Scientist: The target is a DUF5063 domain-containing protein from Gammaproteobacteria. Its largely helical site mixes acidic and basic side chains with aromatic and aliphatic ones. How does a 70-residue minibinder cover the greasy parts without mismatching the charges?

Target sequence: MSPQIEELQALARNYCELVESLQEGNTQWLQEVAGLLPRLHAAVAALNLPTPRNCHYTAADLDARFELYTYLRQLLGERDSYWMEYDVAGDGQSMSGSLADDLTDIYCELKSGLNMLDGHPQRAVEGWHLGFHLHWGQHLLDAERHLYDLNARNQLAT

Starting binder: MRPFTEEDFEELRRELQAILDDDDEDLSDDERAEELYRIFKQYDRRALGSGNDEEVRRAYDIAKEYYERR

Co-folded model of the target and the binder:
């Protein structure tokens, strides 16, 4: 197993464990997330794999996804919403984003791969790679941007 | 990504329903769930672009409805 894949697996495990431990009262969780996401991004971007063509994808439990999303919304409060521009070259329309949804989507994607590791480690990595380019990569980038803005305003604590 | 309209929610429903109505494929429950999730994922970012919690919850509720019906 390559060092790059080992690093990605370790970061995925750390992220999911952090999210799963939130109900234990970790007041530094958002600072820890802000530090993990750039490392996760670097690890997945460093993968030198061909684009997967036939990746078997395990469906997320939408009830569990919705529950996590709602919980993170409550924890984040006013820090959850951010504005992004839509169609900047055209009308310059604005759209809102949700850090809770970004973090939930990343969690669901990474956890799905972690559940495959013991039986299908290559499928897990291919799933993360494909998903990054199709889905959770966009959430990762938006979360990194918003966390950067929150940090600049000293809003990562508490 | 533009604000999510009523027509967009109906399009989401139509795409999800098409997965449930496809009798020509011998899909397992897990494979069908994967297709429903893939369709939902195409819309999840657009629902949030509305700037409205109600629209985000509505997109999740719609996806949940079809997920339970598979």
């Amino acid at each position: 197993m390559s060092p790059q894949i080992e690093e990605l697996q370790a970061l995925a495990r750390n992220y999911c464990e952090l999210v799963e431990s939130l109900q234990e009262g970790n007041t530094q969780w958002l600072q820890e997330v802000a530090g993990l996401l750039p490392r996760l991004h670097a690890a997945v971007a460093a993968l030198n794999l061909p684009t997967p063509r036939n990746c078997h994808y395990t469906a997320a439990d939408l009830d569990a996804r919705f529950e996590l999303y709602t919980y993170l919304r409550q924890l984040l409060g006013e820090r959850d919403s951010y504005w992004m521009e839509y169609d900047v070259a055209g009308d310059g329309q604005s759209m809102s984003g949700s850090l809770a949804d970004d973090l939930t989507d990343i969690y669901c994607e990474l956890k799905s791969g972690l559940n495959m590791l013991d039986g299908h480690p290559q499928r897990a990595v291919e799933g993360w790679h494909l998903g990054f380019h199709l889905h959770w990569g966009q959430h990762l980038l938006d979360a990194e941007r918003h966390l950067y803005d929150l940090n600049a305003r000293n809003q990562l604590a508490t | 990504m533009r604000p999510f309209t009523e027509e967009d929610f109906e399009e989401l429903r139509r795409e999800l329903q098409a997965i449930l109505d496809d009798d020509d494929e011998d899909l397992s429950d897990d494979e069908r769930a994967e297709e429903l999730y893939r369709i939902f994922k195409q819309y999840d970012r657009r629902a949030l672009g509305s700037g409205n919690d109600e629209e985000v919850r509505r997109a999740y509720d719609i996806a949940k409805e079809y997920y339970e019906r598979r």

Colleague: We can follow replacements in the binder and see which target residues they touch. Every structure and binding effect here is computed, and none is measured.

Scientist: The starting design has no reliable pose, so its contacts are unknown. Is p.Glu34Leu with p.Tyr37Lys in helix 2, plus p.Glu68Lys in helix 3, a gain-of-affinity combination?

Colleague: No, predicted affinity is about unchanged. The placement is still uncertain, and we keep the starting design.

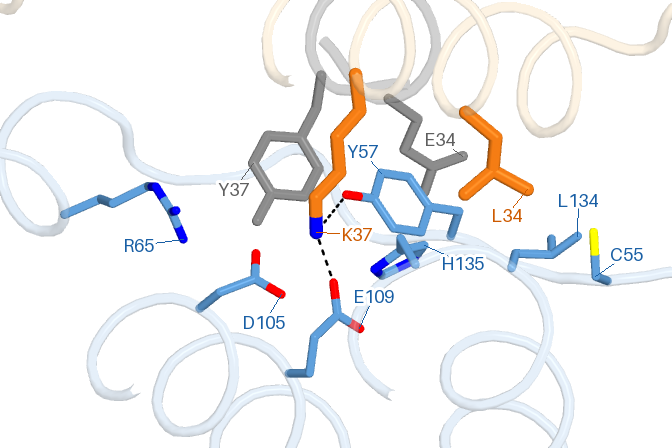
Binder replacements p.Tyr37Lys and p.Glu34Leu with target Tyr57, Arg65 and His135; old side chains are gray, new ones orange and target residues blue. Only one of the repeated predictions is pictured each time, with dashes for its possible hydrogen bonds; a bond that most other predictions lack is treated as absent in the text.

Scientist: Does a variant with p.Arg2Phe in the opening loop, and p.Tyr60Gln and p.Lys64Tyr in helix 3, hold on more tightly?

Colleague: Seemingly not; its predicted grip loosens. Neither design has a dependable pose, so contacts cannot say why.

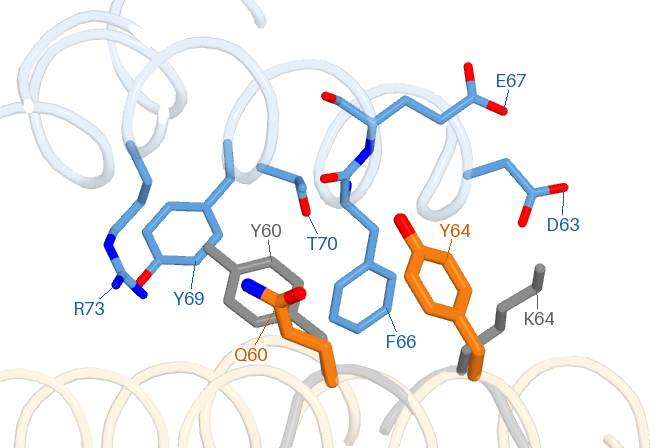
Replacements p.Tyr60Gln and p.Lys64Tyr with target Asp63, Phe66 and Tyr69, the old binder laid onto the new pose.

Scientist: Would p.Asp44Lys, a charge reversal in helix 2, leave the binder binding any differently?

Colleague: Yes, far more strongly in the prediction, and this becomes the best design so far. The binder now has a defined pose, with Lys44 lying against the target's Asp101 and forming a salt bridge. Swapping a carboxylate for an amine probably turns repulsion into attraction, outweighing the like charge of the target's nearby Arg65.

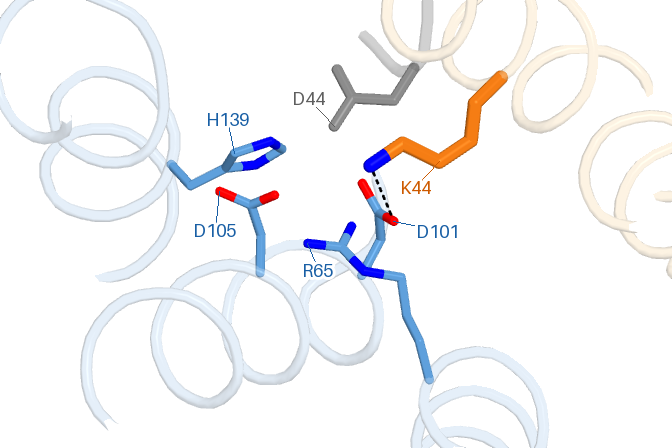
Replacement p.Asp44Lys with target Arg65, Asp101 and Asp105.

Scientist: Binder Ala33 grazes the target's Thr58, Arg45 pairs with its Asp142, and Arg57 rests on its Phe66. Does a variant with p.Ala33Arg, p.Arg45Ser and p.Arg57Ser bind less well?

Colleague: Yes, it is predicted to bind far less well. Arg33 only skims target Ala59, Ser57 still meets Phe66, and Ser45 just brushes Met95. Losing the salt bridge may matter, but three changes share the blame.

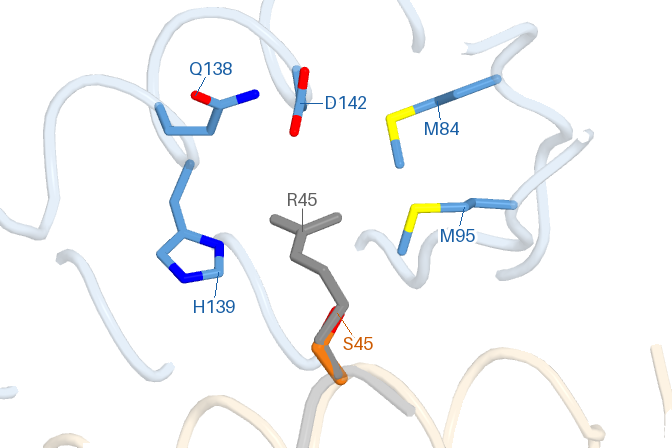
Replacement p.Arg45Ser with target Met95, His139 and Asp142.

Scientist: Binder Glu34 lies against the target's His135 and hydrogen-bonds to it. So if I introduce p.Glu34Leu alone, does binding go down?

Colleague: Yes, modelled binding drops. Leu34 settles on target Cys55 and Tyr57, while binder Lys41 loses its salt bridge to target Asp105. The new nonpolar contact apparently fails to repay the lost polar ones in this design.

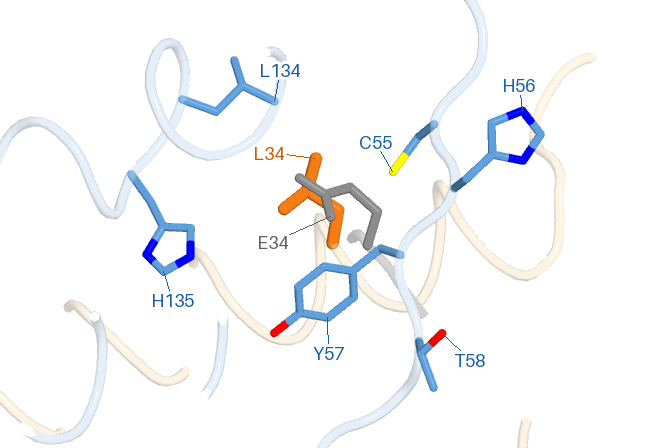
Replacement p.Glu34Leu with target Cys55, Tyr57 and His135.

Scientist: Binder Phe40 brushes the target's Leu62 and Arg65, Arg45 pairs with Asp142, and Ala63 grazes Leu62. Do p.Phe40Tyr, p.Arg45Leu and p.Ala63Leu together gain affinity?

Colleague: No, they reduce predicted affinity. Leu45 meets target Met95 and Leu63 meets Leu62, while Tyr40 hardly reaches Phe66. The binder shifts, losing Glu34's hydrogen bond as well as Arg45's salt bridge, so the added grease may come at the expense of fit.

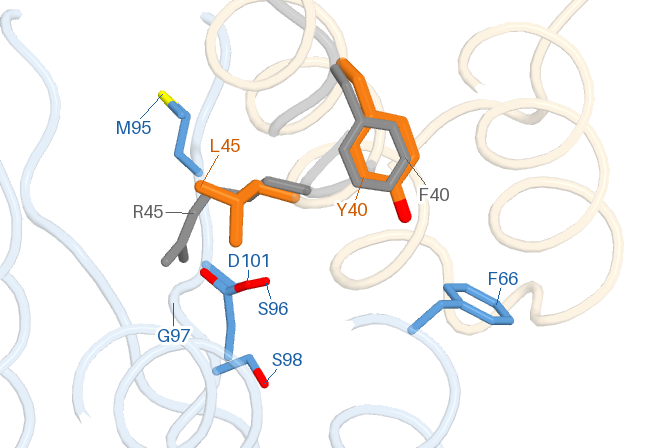
Replacements p.Arg45Leu and p.Phe40Tyr with target Phe66 and Met95, the old binder laid onto the new pose.

Scientist: Binder Asp30 pairs with the target's Arg123, Arg57 rests on Phe66, and Tyr67 on Ala59. Does a variant with p.Asp30Ser, p.Arg57Gln and p.Tyr67Asp hold on more tightly?

Colleague: Seemingly not; its computed grip loosens greatly. Ser30 touches target His56 and hydrogen-bonds to the backbone of Cys55 and Tyr57, and Gln57 stays on Phe66. But the salt bridge is gone and Asp67 scarcely reaches Ala59. Either loss could contribute, as could the added negative charge.

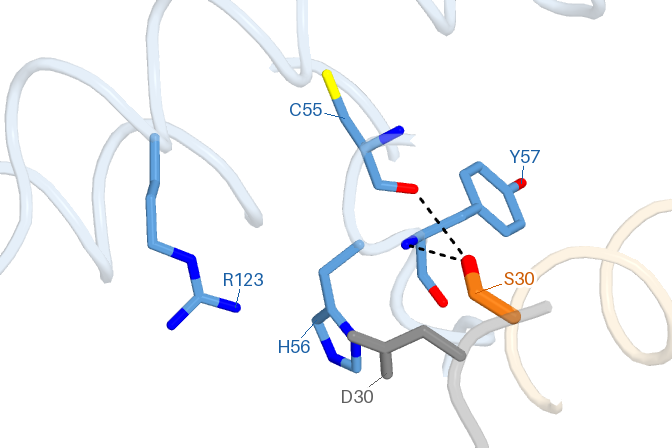
Replacement p.Asp30Ser with target Cys55, His56, Tyr57 and Arg123.

Scientist: Binder Tyr37 leans on the target's His135 and hydrogen-bonds to Arg65, Asp105 and Glu109. Binder Lys41 bonds to Asp105 and the His135 backbone, and Ala63 grazes Leu62. Would p.Tyr37Thr, p.Lys41Thr and p.Ala63Glu change binding?

Colleague: Yes, it is expected to be far weaker. The binder moves, Thr37 only skims target Leu134, and Thr41 has no lasting partner. Glu63 pairs with target Arg65 but lies near acidic Asp105. The threonines are probably too short to sustain the polar network.

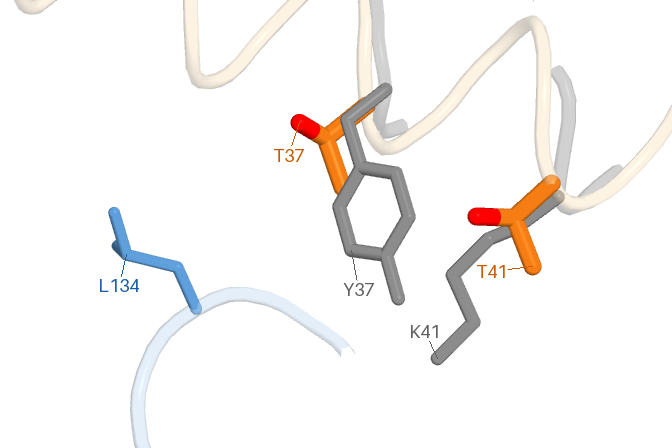
Replacements p.Tyr37Thr and p.Lys41Thr with target Leu134, the old binder laid onto the new pose.

Scientist: Binder Met1 touches the target's Trp83 and Met95, Arg45 pairs with Asp142, and Tyr60 covers Leu62, Arg65 and Phe66. Does a variant with p.Met1Lys, p.Arg45Tyr and p.Tyr60Lys bind less well?

Colleague: Yes, far less well by prediction. Lys1 finds no steady partner, and Tyr45 trades the salt bridge for contact with target Met84 and His139. Lys60 keeps Leu62 and Phe66 and pairs with Asp63, but a flexible, charged chain may cover that patch less well than a ring.

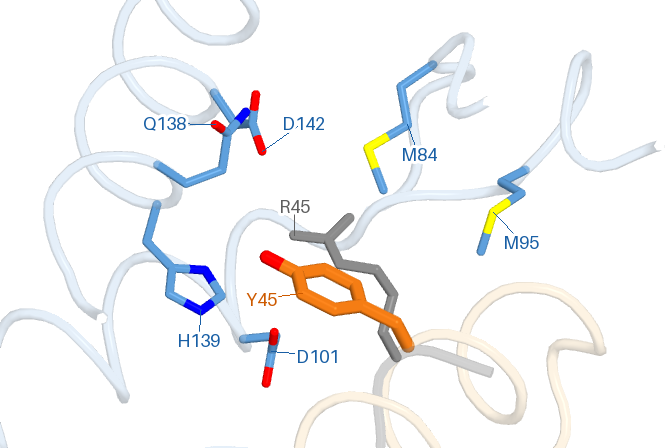
Replacement p.Arg45Tyr with target Met84, His139 and Asp142.

Scientist: Binder Glu31 hydrogen-bonds to the target's Asn54, Tyr37 has its network around Arg65, and Gly49 grazes Ser96. If I introduce p.Glu31Asp, p.Tyr37Glu and p.Gly49Ser, does binding go down?

Colleague: No, predicted binding goes up, and all three carry forward. Glu37 forms a salt bridge with target Arg65 and touches Tyr57 and His135, though acidic Asp105 is close. Ser49 meets target Met95 and hydrogen-bonds to the Ser96 backbone. These gains plausibly outweigh Asp31's fading contact with Asn54 and Glu34's release of His135.

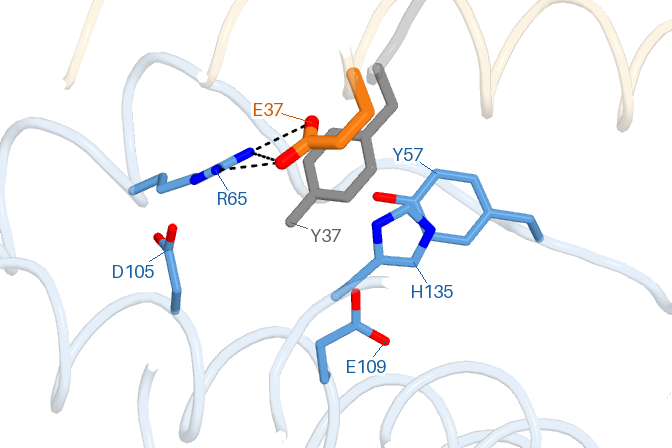
Replacement p.Tyr37Glu with target Tyr57, Arg65, Asp105 and His135.

Scientist: Binder Arg2 has no regular partner, Asp31 brushes the target's Asn54, and Leu48 sits against Tyr69 and Asp101. Is p.Arg2Ser with p.Asp31Gln and p.Leu48Trp a gain-of-affinity combination?

Colleague: No, it sharply reduces predicted affinity. Yet Gln31 hydrogen-bonds to Asn54, and Trp48 spreads over target Tyr69, Arg73, Asp80, Ser81 and Ser96 through Ser98, with backbone hydrogen bonds. Ser2 remains free. The contacts do not explain the loss.

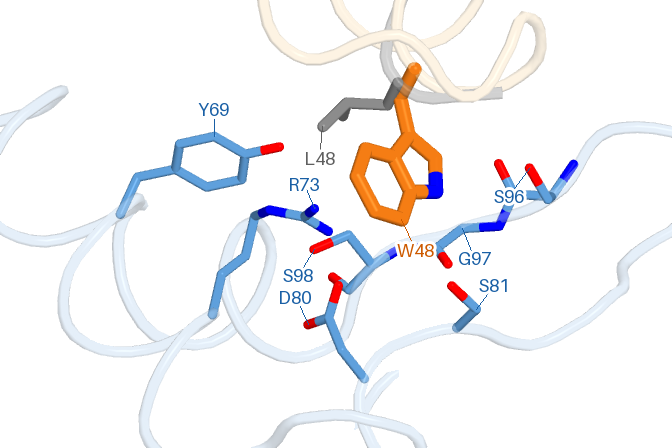
Replacement p.Leu48Trp with target Tyr69, Arg73, Ser96 and Gly97.

Scientist: Binder Asp26, in a loop, has no steady contact, Leu48 touches the target's Tyr69 and Asp101, and Asp53 in helix 3 pairs with Arg73. Does a variant with p.Asp26Gly, p.Leu48Ile and p.Asp53Met hold on more tightly?

Colleague: Seemingly yes, in the model, making it the best design so far. Gly26 stays free and Ile48 keeps the same neighbours. Met53 gives up the salt bridge but lies across target Phe66, Tyr69, Thr70 and Arg73. A flexible nonpolar chain should suit those rings, though its contribution is not isolated.

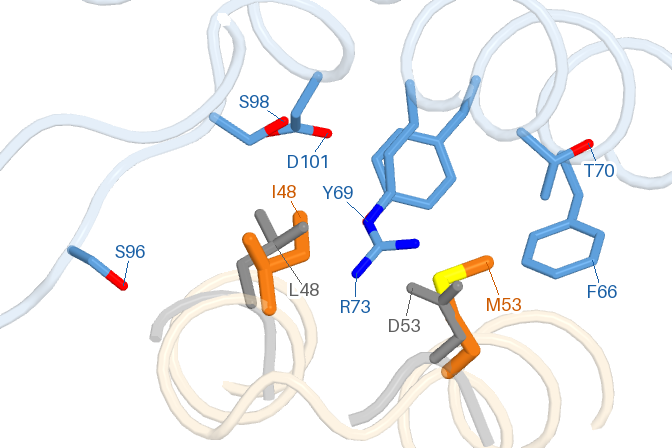
Replacements p.Leu48Ile and p.Asp53Met with target Phe66, Tyr69, Thr70 and Arg73.

Scientist: Binder Ile48 touches the target's Tyr69 and Asp101, Ser49 holds Met95 and the Ser96 backbone, and Tyr60 covers Leu62, Arg65 and Phe66. Would p.Ile48Asn, p.Ser49Leu and p.Tyr60His change binding?

Colleague: Yes, it is predicted to be far weaker, and the pose becomes unreliable. Making two packing residues more polar while enlarging a small one may disturb several anchors at once.

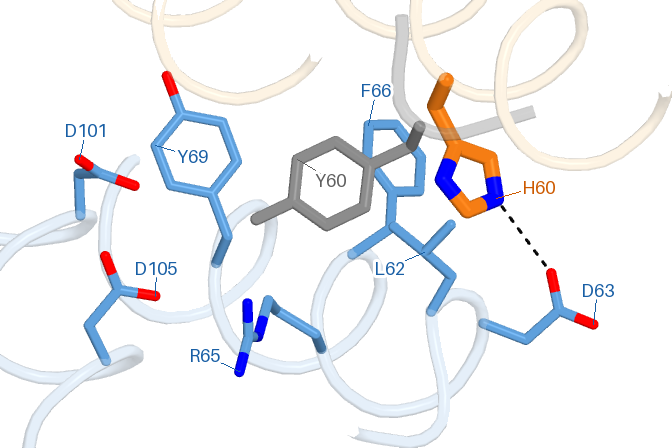
Replacement p.Tyr60His with target Leu62, Arg65 and Phe66.

Scientist: Binder Tyr67, late in helix 3, rests on the target's Ala59 and Leu62. Does the p.Tyr67Gln variant bind less well?

Colleague: No, about as well in the prediction, so Tyr67 stays. Gln67 keeps both contacts and hydrogen-bonds to the backbone of target Ala60. The ring appears dispensable if the side chain still reaches.

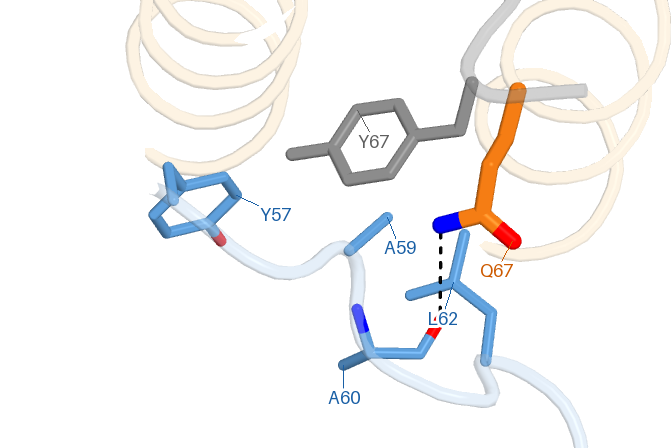
Replacement p.Tyr67Gln with target Ala59, Ala60 and Leu62.

Scientist: Binder Arg38 in helix 2 has no lasting target contact. If I introduce p.Arg38Leu, does binding go down?

Colleague: No, computed binding holds steady, and we keep Arg38. Leu38 reaches the target's His135, but that contact seems to add little.

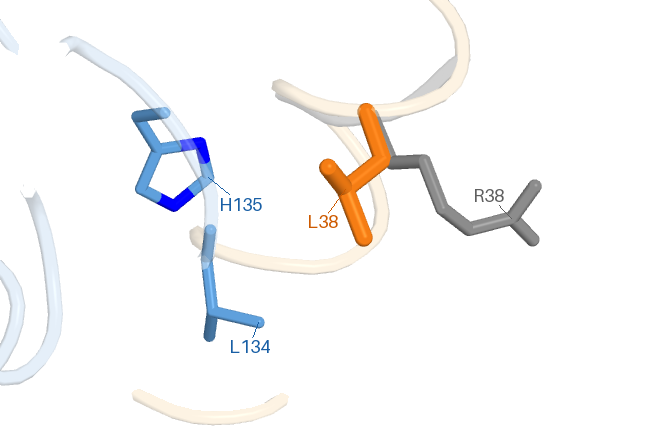
Replacement p.Arg38Leu with target Leu134 and His135.

Scientist: Binder Ile48 meets the target's Tyr69 and Asp101, Ser49 meets Met95 and Ser96, and the terminal Arg70 is free. Do p.Ile48Phe, p.Ser49Ala and p.Arg70Met gain affinity?

Colleague: No, predicted affinity is essentially unchanged, and they are not kept. Phe48 adds contact with target Ser96 through Ser98, while Ala49 touches Ser94 and Met95 without the hydrogen bond. Met70 stays free. Gains and losses may cancel.

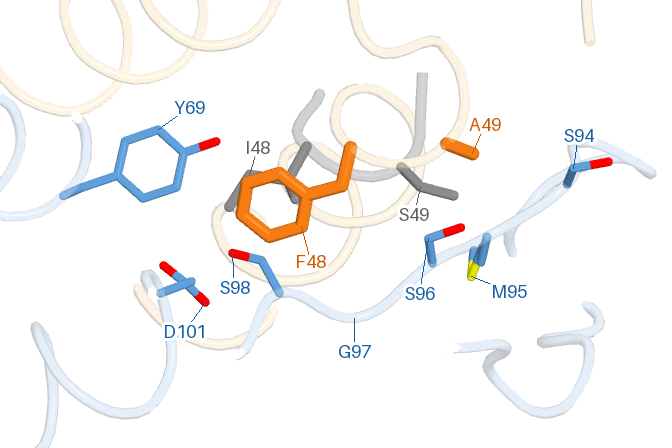
Replacements p.Ile48Phe and p.Ser49Ala with target Tyr69, Met95, Ser96 and Asp101.

Scientist: Binder Met1 and Ser49 both touch the target's Met95, and Ser49 bonds to Ser96. Glu34 now touches Cys55 and again hydrogen-bonds to His135. Does a variant with p.Met1Gly, p.Glu34Leu and p.Ser49Ala hold on more tightly?

Colleague: Seemingly not; its predicted grip stays similar. Gly1 lets go, Ala49 keeps Met95, and Leu34 lies against target Tyr57 and His135. Binder Lys41 and Arg45 gain polar contacts with target Gln138 and Asp102, perhaps compensating. The cost of Leu34 may depend on its surroundings.

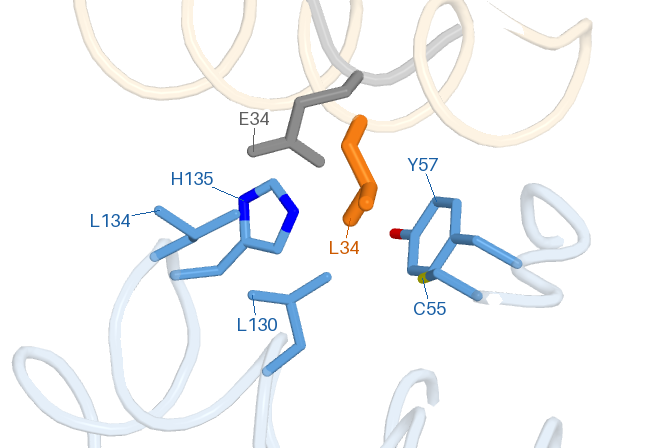
Replacement p.Glu34Leu with target Cys55, Tyr57 and His135.

Scientist: Which design comes out best overall?

Colleague: The one carrying p.Asp26Gly, p.Glu31Asp, p.Tyr37Glu, p.Asp44Lys, p.Leu48Ile, p.Gly49Ser and p.Asp53Met. It has a confidently modelled interface and is predicted to bind far better than the start.

Final binder: MRPFTEEDFEELRRELQAILDDDDEGLSDDDRAEELERIFKQYKRRAISSGNMEEVRRAYDIAKEYYERR

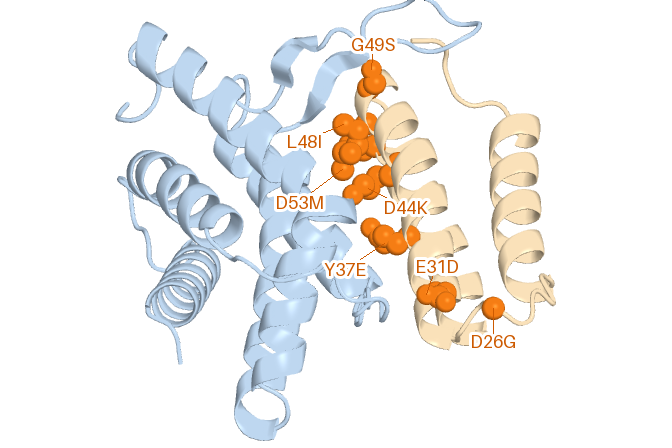
The whole final complex, with the target pale blue, the binder pale orange and side chains that differ from the start as orange spheres.

Scientist: So what does this target want from a binder?

Colleague: The predictions favor matched charges beside nonpolar packing, delivered by helices 2 and 3. The clearest preference is lysine over aspartate at binder position 44, facing the target's Asp101 and Asp105. Binder Glu37 pairs with target Arg65, and Lys64 with target Asp63.

For the target's Leu62, Phe66 and Tyr69, they favor hydrophobic cover from binder Ile48, Met53, Val56 and Tyr60, with phenylalanine apparently tolerated at 48. A small serine or alanine at binder position 49 fits beside target Met95, and tyrosine or glutamine serves at 67.

They disfavor variants that shorten both binder residues 37 and 41 to threonine, put tryptophan or asparagine at 48, or replace Tyr60 or Arg45, although all those changes came in combinations. Extra contacts alone do not promise better predicted binding.